Researcher: This site asks a binder to cover a greasy surface between a helix and a sheet while also satisfying the hydrogen bonds of an exposed, lysine-rich strand edge. The target is Late endosomal/lysosomal adaptor and MAPK and MTOR activator 4, from Polyphaga.

Target sequence: MDRIPGQIGYLLLNEDGAVISSSGDLENDEKSADIVMGLITLTSQIDPDALPNHEGFKKLSIKYEGHSYIICLSNRKIHIVKKLNSVDGAALSV

Starting minibinder, 65 residues: PSREERAERFAERLIERAKLPIPRLALDLPSDEIDVELEMEFPDGIVVSSRERILKSKYKKELNN

Predicted complex (target, then binder):
């Protein structure tokens, strides 16, 4: 539920990849959900010896030129936030 | 290998394997060249990052499905 600076979209998935909730730019965006689930599946296919403590990641940020996706794994759910990068620059207006 | 080295190796392997999903999330960008940075945080607080430059034209038929 907590919004972050520059957030323009949100997806909540269950551990099977089904969309539980969505809003903004990611509203009902099943294609983005499928892409993110593919990324999470890739993480489970990478060498287990490369995983710290076999637990996988807590948070994965994918930063593009103008926007970012933030993927958090918590309570067997997947939280996906799409945000604009420039908000941090605007917040530091000098 | 240390936990930090394992986490870095994991992030590098992920960004190499994610060369198709990465441009699919950036279809709205006008540039063919995507400069992407992955940052991973693990439950123990280790944070690592990896960067890659990807050309959308290289994956054009997969991106248009």
């Amino acid at each position: 539920m907590d919004r972050i600076p520059g957030q323009i979209g949100y997806l909540l998935l269950n551990e099977d990849g089904a969309v539980i909730s969505s809003s903004g730019d990611l509203e009902n965006d099943e294609k983005s959900a499928d892409i993110v689930m593919g990324l999470i599946t890739l993480t489970s296919q990478i060498d287990p010896d490369a995983l710290p403590n076999h637990e996988g990641f807590k948070k994965l940020s994918i930063k593009y030129e103008g926007h970012s996706y933030i993927i958090c794994l918590s309570n067997r759910k997947i939280h996906i936030v799409k945000k604009l990068n420039s908000v941090d620059g605007a917040a530091l207006s000098v | 290998p240390s936990r930090e080295e394992r986490a870095e190796r994991f992030a590098e392997r992920l960004i190499e394997r994610a060369k198709l999903p990465i441009p699919r999330l950036a279809l709205d960008l006008p540039s063919d060249e995507i400069d992407v940075e992955l940052e991973m945080e693990f439950p123990d607080g280790i944070v690592v990052s990896s960067r890659e430059r990807i050309l959308k034209s290289k994956y054009k038929k997969e991106l248009n499905n």

How do they meet?

Modeller: All structures and binding effects discussed here are computed, not measured. The binder's first helix lies against target Ile35, Leu39, Leu42 and Ile46. Its first strand pairs with the target's backbone at Lys58, Lys59, Ser61 and Lys63, and side chains from both helix and strand gather around target Tyr64.

Researcher: The first round mutates the binder with R3S/R13Y. What happens?

Modeller: Predicted binding is about the same, so the starting design remains the parent sequence. In the binder's first helix, position 3 trades contact with target Pro52 for a hydrogen bond to target Asn53, while Tyr13 rests on target Ile46 as arginine did. Neither mutation's effect is isolated.

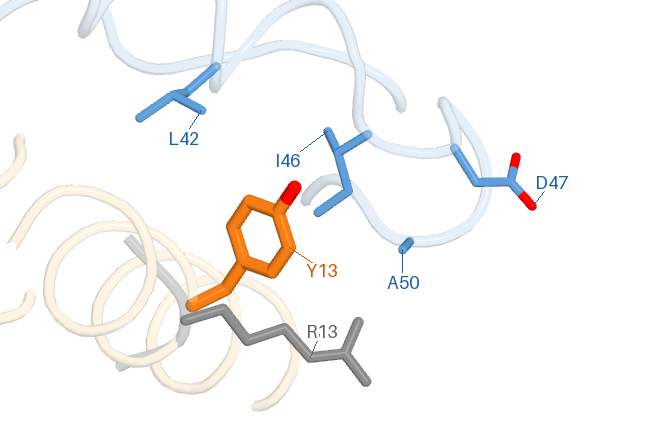
R13Y, with the old side chain gray, the new one orange, and target Leu42, Ile46, Asp47 and Ala50 blue. Only one of the repeated predictions is pictured each time, with dashes for its possible hydrogen bonds; some don't hold up in repeat predictions, and the text doesn't count them.

Researcher: What about E37I, in the first strand?

Modeller: It is predicted to strengthen binding and joins the parent sequence. Both residues make the same backbone hydrogen bond with target Lys63, and binder Leu14 gains contact with target Leu42. The local contacts do not explain the gain, though a beta-branched isoleucine may steady the strand in its pairing shape.

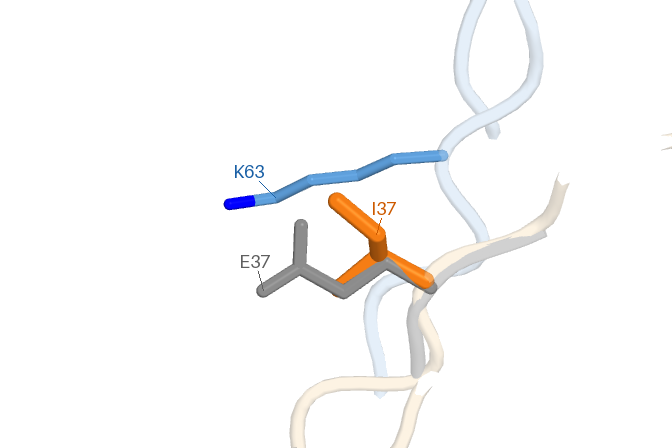
E37I beside target Lys63.

Researcher: And L29I, in the loop after the first helix?

Modeller: The computed effect is neutral, and Leu29 stays. Isoleucine keeps the contact with target His67 and also reaches target Tyr64, but that extra touch brings no evident benefit.

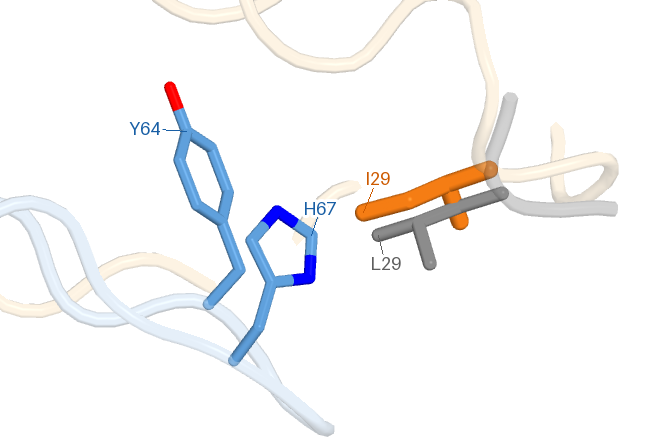
L29I with target Tyr64 and His67.

Researcher: How does P21T fare in the first helix?

Modeller: It leaves predicted binding essentially unchanged and is not kept. Proline sits against target Leu39, whereas threonine only grazes target Ile35, Leu39 and Leu42, and binder Arg17 loses contact with that Leu42. Either compact side chain seems tolerable here.

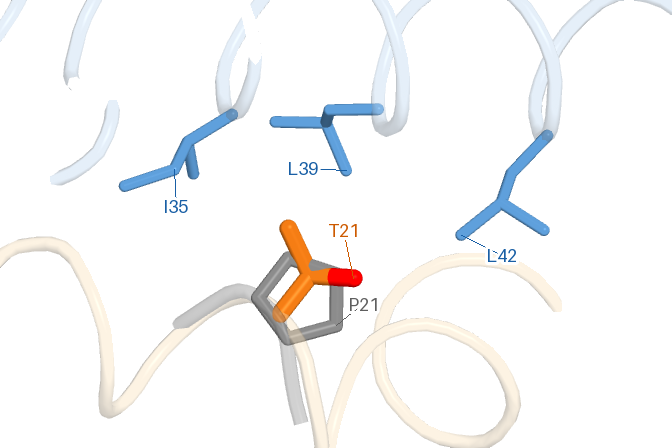
P21T facing target Ile35, Leu39 and Leu42.

Researcher: What does A26F/D35N do?

Modeller: The pair is computed to be unfavorable and is dropped. On the binder's helix, Phe26 adds target Tyr69 to alanine's contact with target Tyr64. On its strand, Asn35 hydrogen-bonds to target Glu65, which aspartate only brushed. However, binder Leu25 loses target Tyr64, and binder Arg3 loses target Pro52. The large ring may crowd its neighbors, but either mutation could be responsible.

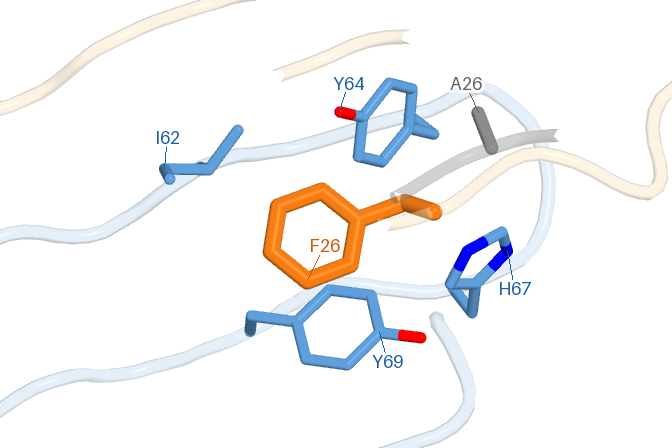
A26F among target Ile62, Tyr64, His67 and Tyr69.

Researcher: And L25I, one position earlier in the helix?

Modeller: This mutation is predicted to weaken binding, so the parent sequence keeps Leu25. Leucine touches target Ser32, Ile35, Tyr64 and Tyr69, of which isoleucine retains only Ile35 and Tyr69. The two are similarly greasy, so shape probably matters: branching nearer the backbone seems to fill this hollow less well, and generally suits a helix less.

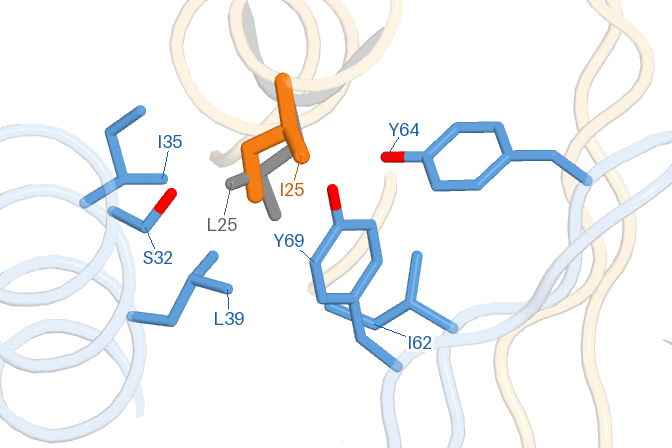
L25I surrounded by target Ser32, Ile35, Leu39, Ile62, Tyr64 and Tyr69.

Researcher: What comes of P43N, in the loop beyond the first strand?

Modeller: No real change in binding is predicted, and Pro43 remains. Proline lightly touches target Gly56, Phe57 and Lys58, while asparagine hydrogen-bonds to the Gly56 backbone through both its own backbone and its side chain. Those bonds may merely replace ones made with water.

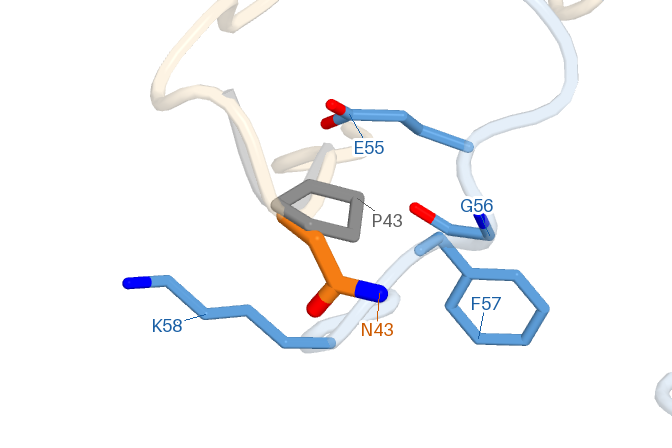
P43N near target Glu55, Gly56, Phe57 and Lys58.

Researcher: The next round is L20V, in the first helix. What is the result?

Modeller: It is computed to be favorable, and Val20 joins Ile37 in the parent sequence. Neither leucine nor valine holds a steady contact with the target, so the interface offers no explanation. An effect on the binder's own packing is possible.

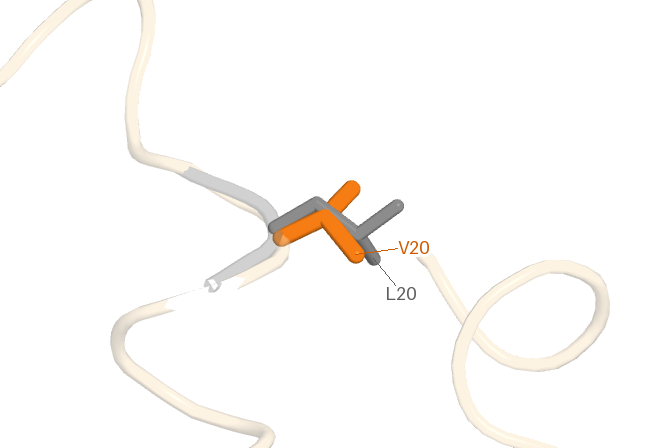
L20V, with no target residue near enough to draw.

Researcher: What about D35P, in the first strand?

Modeller: Binding is predicted to weaken, so Asp35 stays. Aspartate skims target Lys63, Tyr64 and Glu65, whereas proline settles against Glu65. Binder Leu38 and Met40 also gain contacts with target Ile62 and Leu60, respectively. Proline lacks a backbone NH and restricts backbone angles, which may cost this strand more than the added packing returns.

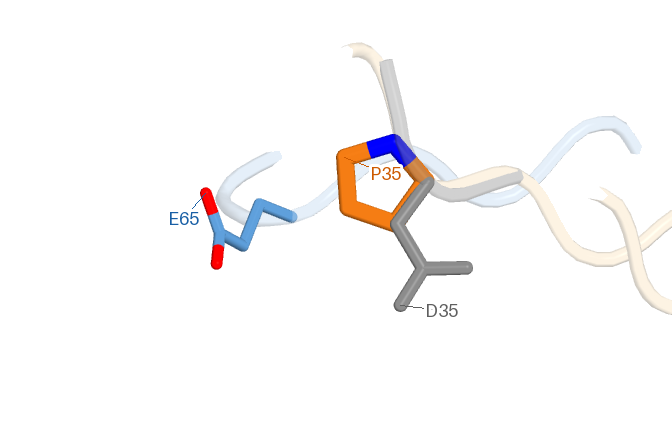
D35P next to target Glu65.

Researcher: And I34M/I37V, along the same strand?

Modeller: Together they are computed to be unfavorable, and neither is kept. Binder Met34 meets target Tyr64 as isoleucine did. Binder Val37 preserves the backbone bond to target Lys63 but loses the packing against it that Ile37 shows in the current parent sequence, and binder Glu39 loses its salt bridge to that lysine. Valine is also beta-branched, so isoleucine's extra reach may count, although I34M could equally be the cause.

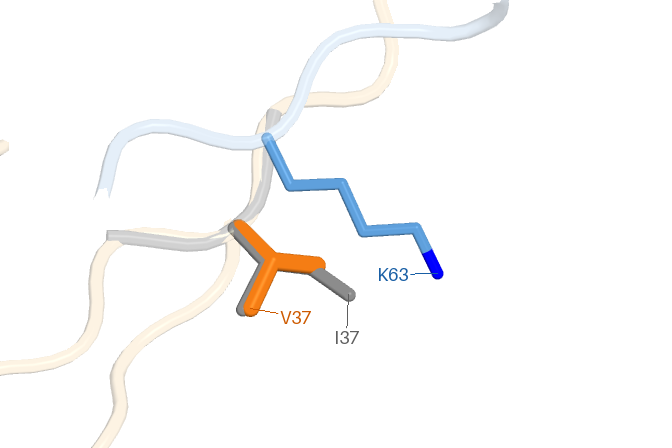
I37V alongside target Lys63.

Researcher: How does E41W turn out, farther down the strand?

Modeller: Predicted binding holds level, and the parent sequence retains Glu41. The backbone bonds to target Lys58 and Lys59 persist. Tryptophan gives up glutamate's salt bridge to Lys58 and lies across target Lys59 and Ser61, while the bridge from binder Glu39 to target Lys63 also disappears. New packing may offset the lost charge pairs.

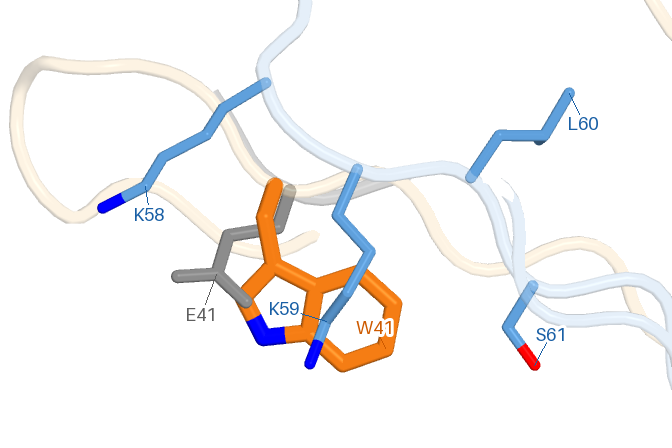
E41W with target Lys58, Lys59, Leu60 and Ser61.

Researcher: What about I46T, in the binder's second strand?

Modeller: It is computed to make little difference and is not adopted. Neither side chain engages the target consistently, and a new contact between binder Phe42 and target Gly56 brings no apparent advantage.

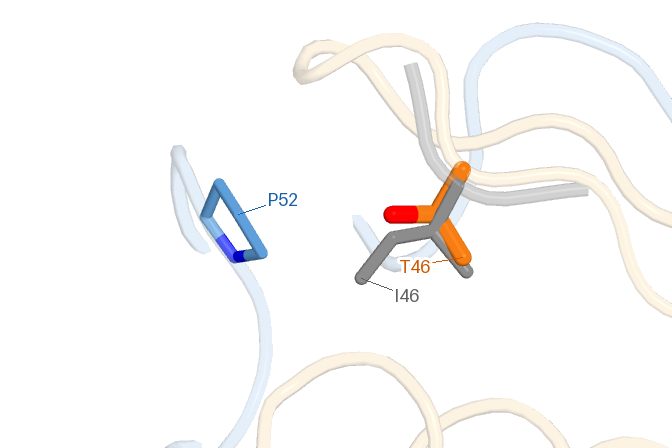
I46T with target Pro52.

Researcher: And N65S, at the binder's C-terminus?

Modeller: The prediction is much the same as for the parent sequence, which stands. Asparagine only just reaches target Lys31, and serine has no lasting contact, suggesting that this touch contributes little.

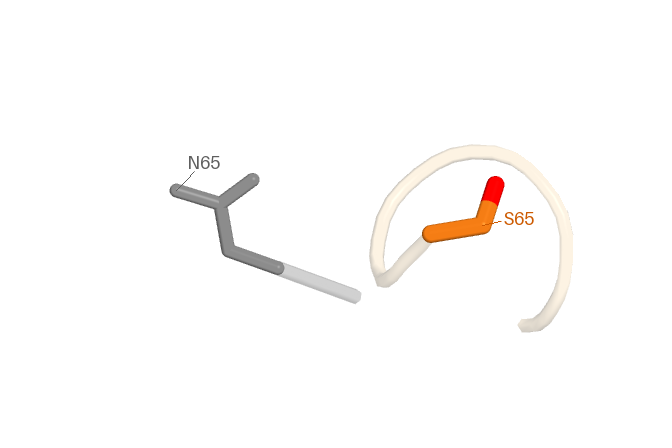
N65S, with the old binder overlaid on the new pose and no target residue close enough to draw.

Researcher: What does N65E do at that position?

Modeller: This too is neutral for predicted binding, so Asn65 stays. Glutamate could in principle pair with target Lys31, but it forms no steady contact. A chain end may be too mobile to hold a salt bridge.

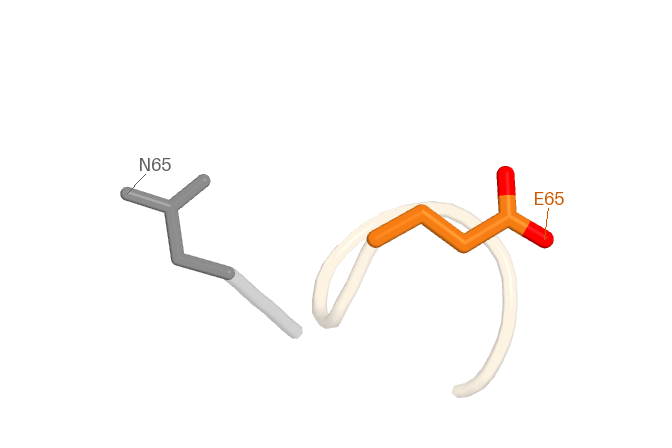
N65E, with the old binder superimposed on the new pose and no target residue within drawing range.

Researcher: Back in the first strand, what about E39D?

Modeller: The mutation is predicted to weaken binding and is discarded. Aspartate keeps the backbone bond to target Ser61 but loses the salt bridge to target Lys63, and binder Leu14 loses target Leu42. The charge is unchanged, so shorter reach is a plausible cause. Since that bridge also vanishes with E41W at no net cost, aspartate's poorer fit to strands may contribute too.

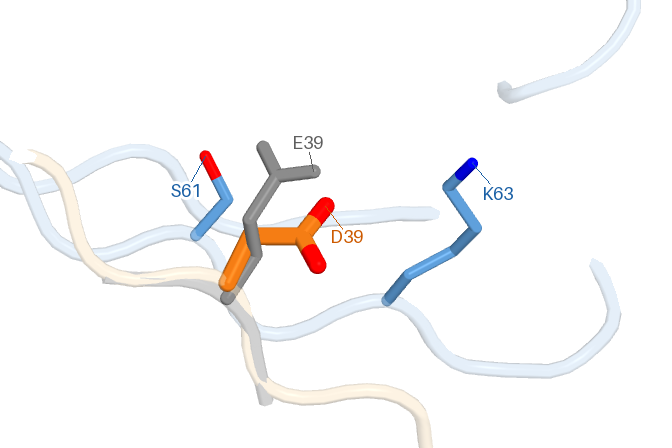
E39D opposite target Ser61 and Lys63.

Researcher: How does the round with R24K/M40V go?

Modeller: The combination is computed to be favorable, and both mutations enter the parent sequence. In the binder's helix, Lys24 leans on target Ile35 just as arginine did. In its strand, Met40 packed against target Phe57, while Val40 only grazes target Phe57, Lys59 and Leu60. The contacts do not account for the gain. Valine's preference for strands might help, but neither mutation can be credited alone.

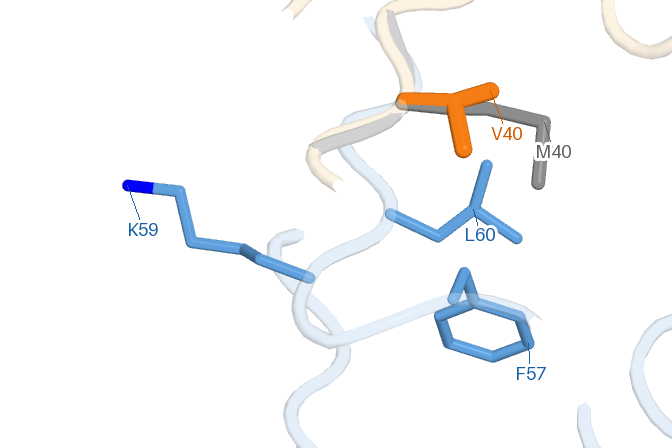
M40V near target Phe57, Lys59 and Leu60.

Researcher: What happens with P21L/E33V?

Modeller: Weaker binding is predicted, and the parent sequence is unchanged. Where binder Pro21 touched target Leu39, leucine spreads over target Ile35, Gly38, Leu39 and Leu42. Binder Leu25 adds contact with target Tyr64 and a backbone hydrogen bond to target His67. Binder position 33, in the first strand, has no stable target contact before or after. These added contacts leave the loss unexplained.

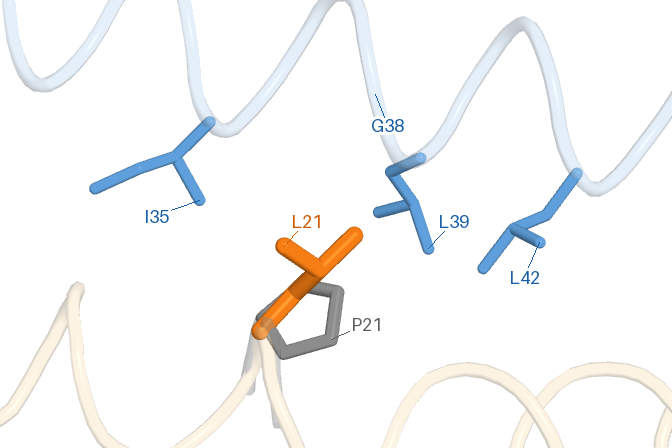
P21L against target Ile35, Gly38, Leu39 and Leu42.

Researcher: And P21L/D35P?

Modeller: That pairing is computed to be unfavorable and is set aside. Binder Leu21 touches target Gly38 as well as Leu39, and binder Pro35 presses on target Glu65, which aspartate only skimmed. Binder Leu25 makes the same gains as in the previous round, but binder Leu14 loses target Leu60. D35P is already unfavorable alone in an earlier prediction, while P21L never appears alone, so leucine's share is uncertain.

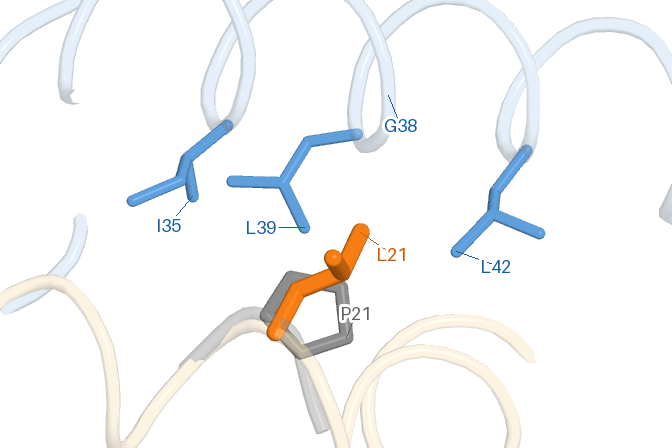
P21L with target Ile35, Gly38, Leu39 and Leu42.

Researcher: Which design comes out best overall?

Modeller: The one carrying L20V/R24K/E37I/M40V. It is predicted to bind far better than the starting design, and its interface is modelled with confidence.

Final sequence: PSREERAERFAERLIERAKVPIPKLALDLPSDEIDVILEVEFPDGIVVSSRERILKSKYKKELNN

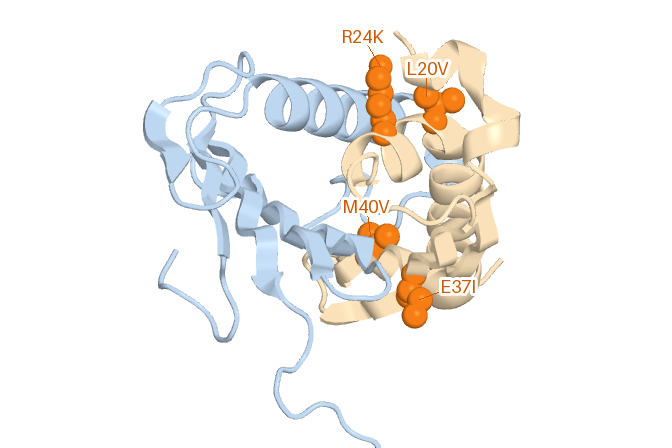
The whole final complex, with the target pale blue, the binder pale orange, and the side chains changed by L20V/R24K/E37I/M40V as orange spheres.

Researcher: So what does this target want from a binder?

Modeller: The predictions favor a hydrophobic helix face beside a well-formed pairing strand. On the helix, bulky binder Phe10 and Leu14 cover the patch around target Thr43 and Ile46, and compact binder Pro21 meets target Leu39. Binder position 25 favors leucine over isoleucine against target Ser32, Ile35 and Tyr69. Binder Ile22, Ala26, Ile34 and Val36 give target Tyr64 an aliphatic surround. At the polar rim, binder Arg13 pairs with target Asp47, and binder Arg17 hydrogen-bonds to target Gln45.

On the strand, binder positions 37, 39 and 41 supply the backbone bonds. The favored design has isoleucine at 37 and glutamates at 39 and 41 that reach target Lys63 and Lys58, though tryptophan is tolerated at 41. It also carries Val20, away from the target, and Lys24 with Val40, which are supported only as a pair.

The predictions argue against proline at binder position 35, isoleucine at 25 and aspartate at 39, and against the combinations A26F/D35N, I34M/I37V and P21L/E33V. Extra contacts alone are a poor guide at this site, where the predicted gains come from mutations that preserve the backbone pairing and add little direct contact.